# An antibody Fv against a Streptomyces thioredoxin family protein

The site on this Streptomyces thioredoxin family protein posed a mixed chemical problem. Hydrophobic side chains on its helices lay beside acidic and basic groups, so a binder had to cover greasy surface while finding partners for charges. All structures and binding outcomes here came from computer prediction, not measurement.

Target sequence: MKYASAVIEVNSVEQFSELLDTEPRLIVMFTATWCGPCRAIKPEFDRQSMEHGTVTFASVDIDRTPELARQFRIRQVPTFFAIVDGEQHDNFSGANWQRLDDMVHYLASH

Starting Fv: VH: EVKLLESGPGLVAPSESLSITCTISGFSLTDHGVSWIRQPPGKGLEWLGVITKAGRTRFNSLFKSRLSITRDNSKSQVFLEMDSLQTDDTAMYYCAKRRAGAGMDYWGQGTSVTVSS VL: EIVMTQSPKFMSTSIGDRVNITCKATQNEPFLITWYQQKPGQSPQALIFLNTVRFTGVPARFTGSGSGTDFTLTINNVKSEDLADYFCLQSNKSPHTFGSGTKLEIK

H: and L: mark the binder's heavy and light chains, each numbered sequentially, and target residues carry no prefix. Each mutant was compared with the reference, the best design up to that point.

## The loops across the helices and strand edge

The first mutant combined R to L at H:56, R to S at H:99, L to Y at L:50 and S to T at L:91, and was predicted to bind far worse. In the reference, H:R56 formed a salt bridge with D85, H:R99 hydrogen-bonded to S17 and L:L50 rested on V13. The mutant had no reliable pose, and no single mutation could be blamed.

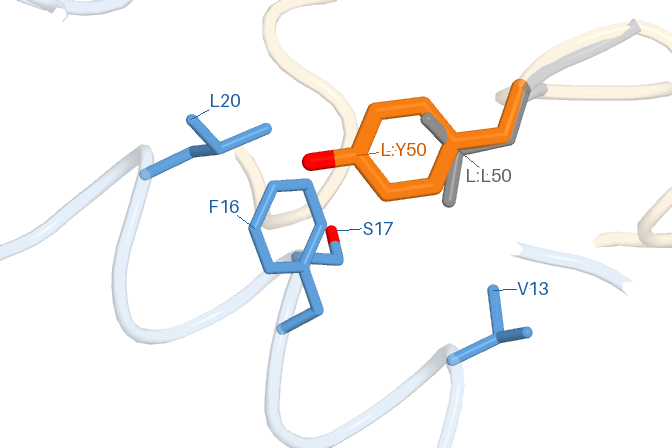
L to Y at L:50, overlaid on the earlier pose near V13, F16, S17 and L20, with the old side chain gray, the new one orange and target residues blue. Each close-up shows one of several predicted models, with close polar atoms joined by dashes; the description keeps to bonds found in a majority of the models.

Together, K to G at H:53, R to P at H:98, G to T at H:101 and N to R at L:51 greatly weakened predicted binding. H:K53 had hydrogen-bonded to the T22 backbone, and H:R98 had paired with D21. Neither glycine nor proline could supply those side-chain bonds, which may explain why no convincing complex emerged.

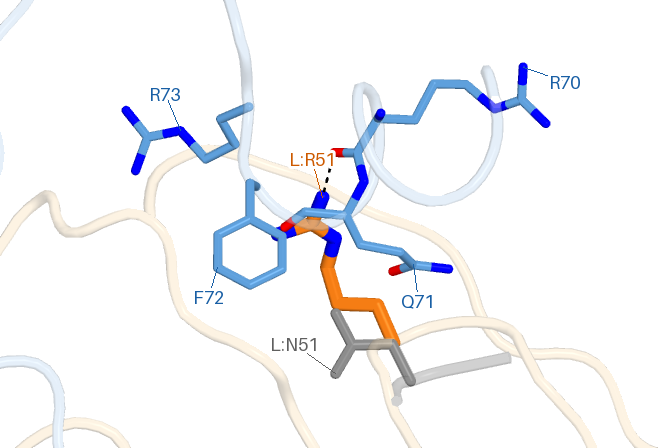
N to R at L:51, with R70, Q71, F72 and R73.

With N to Y at L:92, predicted binding deteriorated versus the reference. The asparagine had shared a backbone hydrogen bond with Q88, on a target strand. The mutant's placement was uncertain, but a bulky ring might have hindered that close approach.

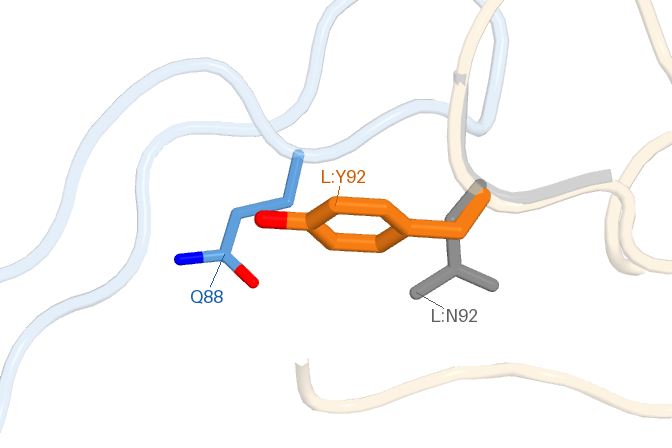
N to Y at L:92, with Q88.

## CDR-H3 and the neighbouring loops

The binder carrying A to V at H:102 showed a large gain in predicted affinity and became the reference. Neither residue touched the target steadily, so the effect seemed indirect, perhaps through the branched valine shaping CDR-H3. Elsewhere, L:P30 gained packing against F81 and L:L50 against S17, while the heavy chain lost some against L20, T22 and D85.

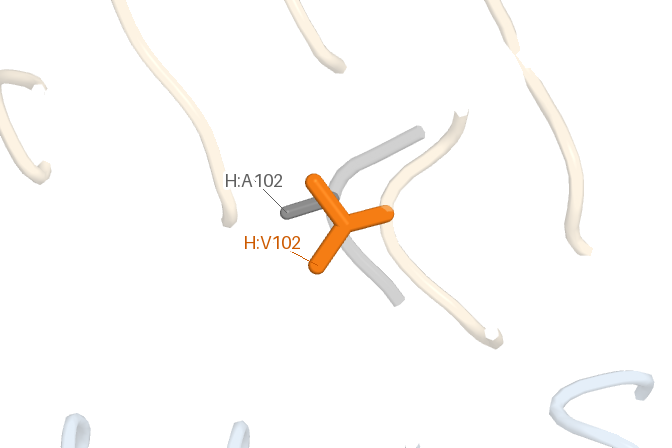
A to V at H:102, with no target residue near enough to draw.

Next came F to G at L:49, L to F at L:50, N to Q at L:51 and H to Y at L:96, and the prediction was far worse. L:F50 reached L20, L:Q51 bonded to the Q71 backbone and L:Y96 kept the bond to E87. However, glycine gave up the packing of L:F49 on S17, and L:N28 and L:P30 lost their bonds to R73 and Q88. The new contacts apparently did not repay the losses.

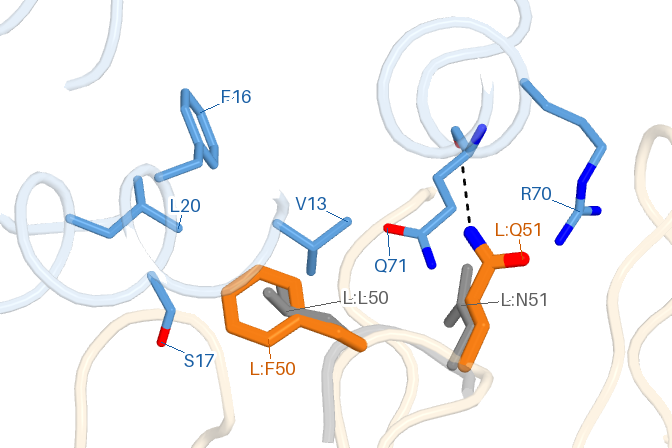
L to F at L:50 and N to Q at L:51, with V13, F16, S17, L20, R70 and Q71.

Combining R to Y at H:58, R to Y at H:99, A to L at H:100 and S to G at L:94 sharply weakened predicted binding. The original residues had bonded to D85, S17, D21 and E87, respectively. With so much of the polar network altered and no dependable pose, the cause remained unresolved.

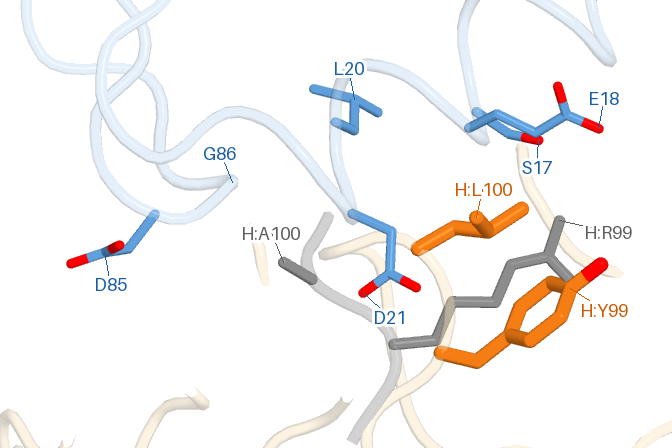
A to L at H:100 and R to Y at H:99, overlaid on the earlier pose near S17, L20, D21 and D85.

## CDR-H2 beside R25 and D85

With R to D at H:56, predicted binding improved, and this mutant became the reference. The arginine had bridged to D85 but also sat near the like charge of R25, whereas the aspartate made no steady contact. Relieving that repulsion may have been worth more than the salt bridge.

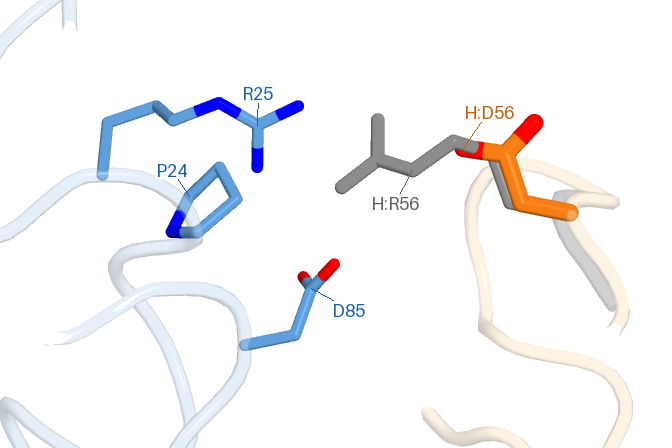
R to D at H:56, with P24, R25 and D85.

The binder carrying A to R at H:54 showed essentially no change in predicted affinity and was not kept. Alanine had made no lasting contact. Arginine paired with D85 but approached R25, and H:R58 lost its packing on D85, so gains and costs plausibly cancelled.

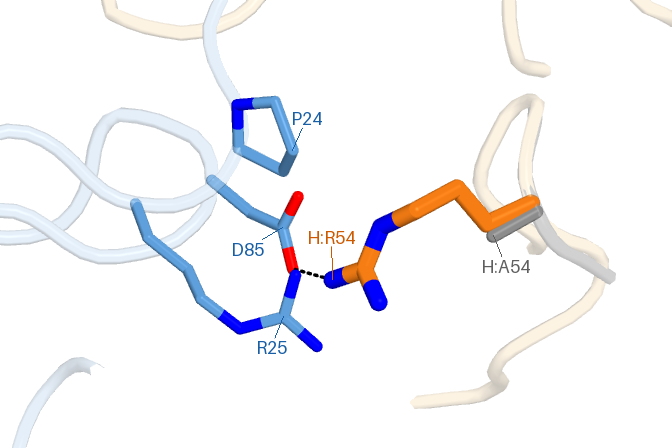
A to R at H:54, with P24, R25 and D85.

## CDR-L1 and the surrounding contacts

A mutant with R to G at H:99, G to P at H:101, L to F at L:32 and S to A at L:94 was predicted to bind far worse. It adopted a different pose, with L:32 moving from Q71 and F72 to F16, L20, L68 and Q71, and H:P101 meeting V13 and E14. The bonds from H:99 to S17 and L:94 to E87 disappeared. New hydrophobic contacts evidently did not compensate.

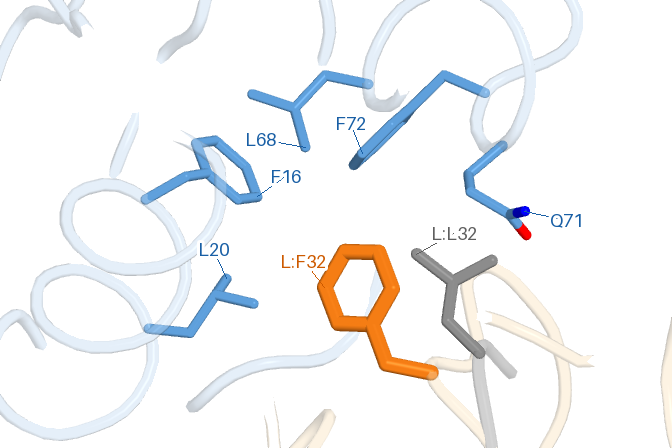
L to F at L:32, with the old binder overlaid on the new pose near F16, L20, L68, Q71 and F72.

On its own, F to N at L:31 weakened predicted binding. Both residues only grazed Q71, so the contacts offered no explanation.

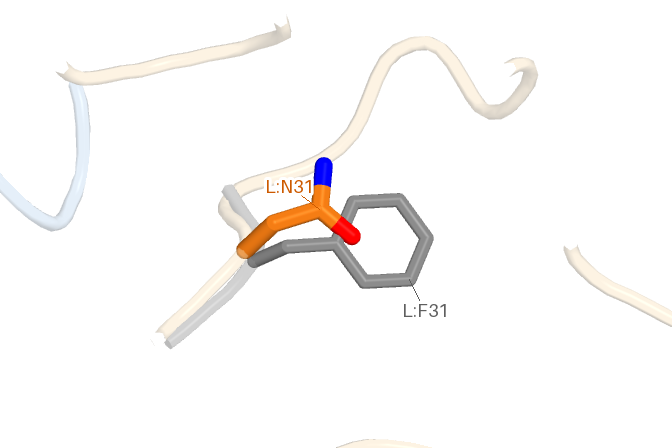
F to N at L:31, with no target residue near enough to draw.

With R to Y at H:58, R to S at H:99, V to N at L:53 and S to T at L:91, predicted binding improved, and all were carried into the reference. H:Y58 replaced salt bridges to D85 and E87 with a hydrogen bond to D85, still packing against it. H:S99 gave up the bond to S17, but the H:G101 backbone gained one. The mutated light-chain positions remained peripheral. No mutation could take sole credit, although three had appeared in poorer mutants, showing how little a combination revealed about its members.

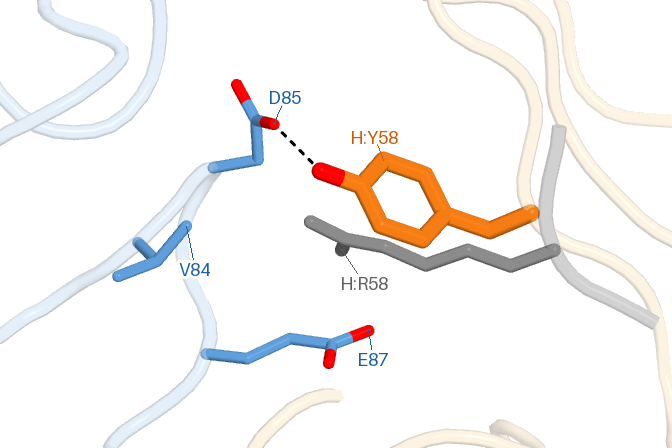
R to Y at H:58, with V84, D85 and E87.

The binder carrying L to K at L:32 showed a large loss of predicted affinity. Leucine had lain against F72, and the lysine mutant found no trustworthy pose. Burying a charge beside that aromatic ring was probably costly.

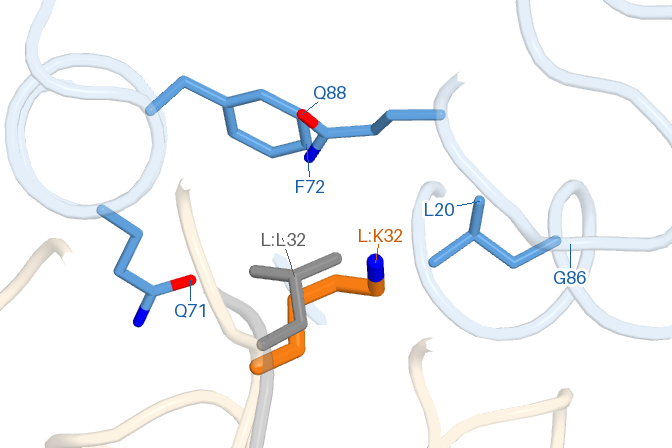
L to K at L:32, with L20, Q71, F72, G86 and Q88.

## The contacts around Q88 and D21

For N to D at L:92, the prediction against the reference was far worse. Aspartate kept the backbone bond and packing with Q88 and even added a hydrogen bond, but H:G101 lost its bonds to S17 and D21. A negative charge near E87 may have unsettled the interface. Together with the tyrosine result, this suggested a preference for a small, neutral residue.

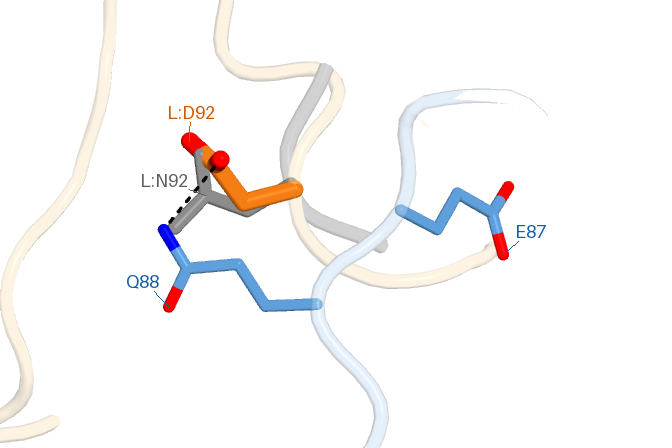
N to D at L:92, with E87 and Q88.

Changing V to G at H:102 greatly weakened predicted binding. In this reference, valine packed against D21 and G86 and bonded to D21 through its backbone, while glycine only brushed D21. As with alanine, a smaller residue probably supported the loop less well.

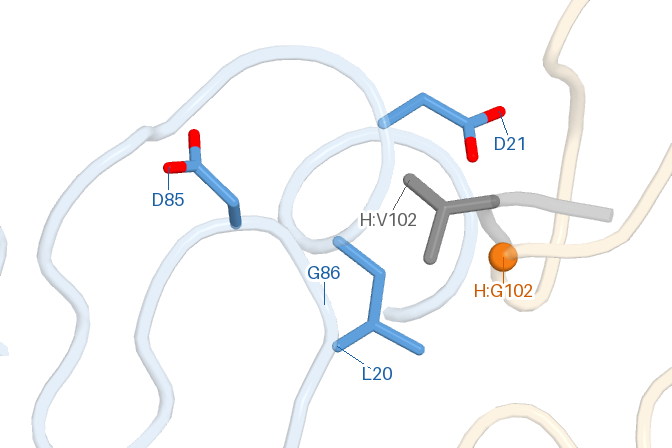
V to G at H:102, with L20, D21, D85 and G86.

With A to P at H:100, V to I at H:102, F to K at L:31 and S to N at L:94, predicted binding deteriorated sharply. H:A100 and H:V102 had made backbone bonds to D21, and L:S94 had bonded to E87. Proline lacks an amide hydrogen to donate, a possible cause, but the mutations were not separated and no pose was reliable.

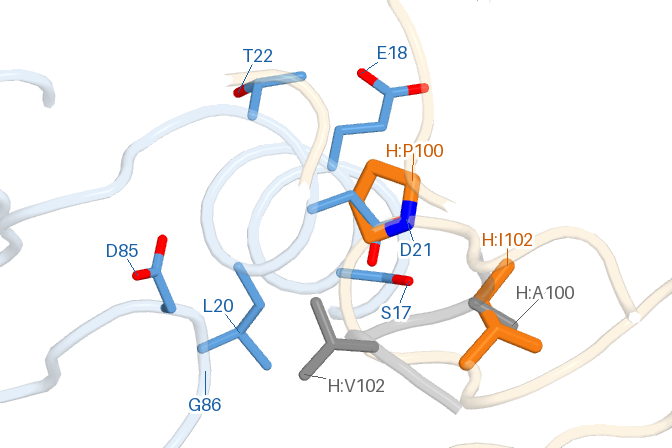
A to P at H:100 and V to I at H:102, overlaid on the earlier pose near S17, L20, D21, D85 and G86.

The binder carrying Y to F at H:58, R to L at H:98, L to P at L:32 and N to R at L:92 showed a large loss of predicted affinity. It lacked the tyrosine hydroxyl suited to bonding with D85, and it replaced the residues facing F72 and Q88. Without a credible pose, their contributions could not be untangled.

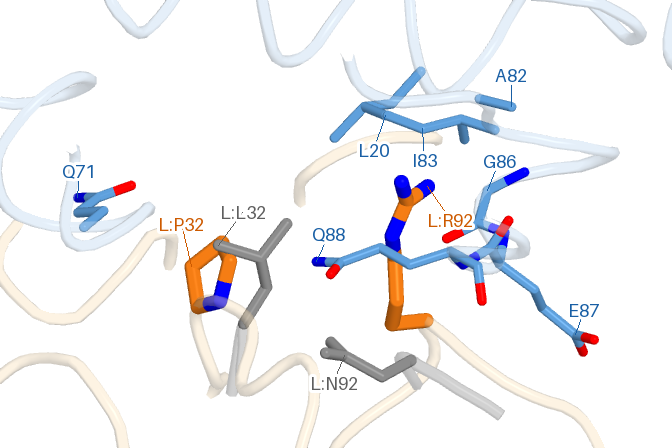
N to R at L:92 and L to P at L:32, overlaid on the earlier pose near L20, Q71, G86, E87 and Q88.

## The whole interface

The best design carried H:D56, H:Y58, H:S99, H:V102, L:N53 and L:T91. It had a confidently modelled interface and was predicted to bind far better than the starting Fv.

Final Fv: VH: EVKLLESGPGLVAPSESLSITCTISGFSLTDHGVSWIRQPPGKGLEWLGVITKAGDTYFNSLFKSRLSITRDNSKSQVFLEMDSLQTDDTAMYYCAKRSAGVGMDYWGQGTSVTVSS VL: EIVMTQSPKFMSTSIGDRVNITCKATQNEPFLITWYQQKPGQSPQALIFLNTNRFTGVPARFTGSGSGTDFTLTINNVKSEDLADYFCLQTNKSPHTFGSGTKLEIK

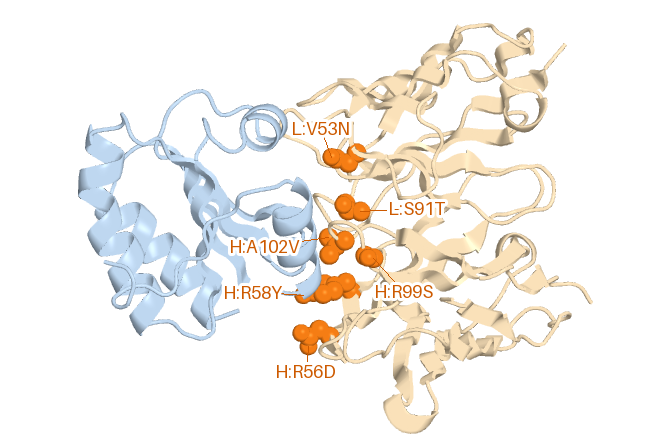
The final complex, with the target pale blue, the binder pale orange and side chains that differ from the start as orange spheres.

The predictions favored a CDR-H3 that presented its backbone to S17 and D21, with small residues at H:100 and H:101 and valine at H:102. They also favored hydrophobic cover, with L:P30 and L:L32 on F72 and L:L50 on V13. Along the acidic edge, the best design used hydrogen-bonding side chains, H:Y58 for D85 and L:S94 and L:H96 for E87, while small, neutral L:N92 paired with the Q88 backbone.

The predictions argued against lysine at L:32, tyrosine or aspartate at L:92, asparagine at L:31 and anything smaller than valine at H:102. Arginine brought no net benefit where it reached D85 only by also approaching R25.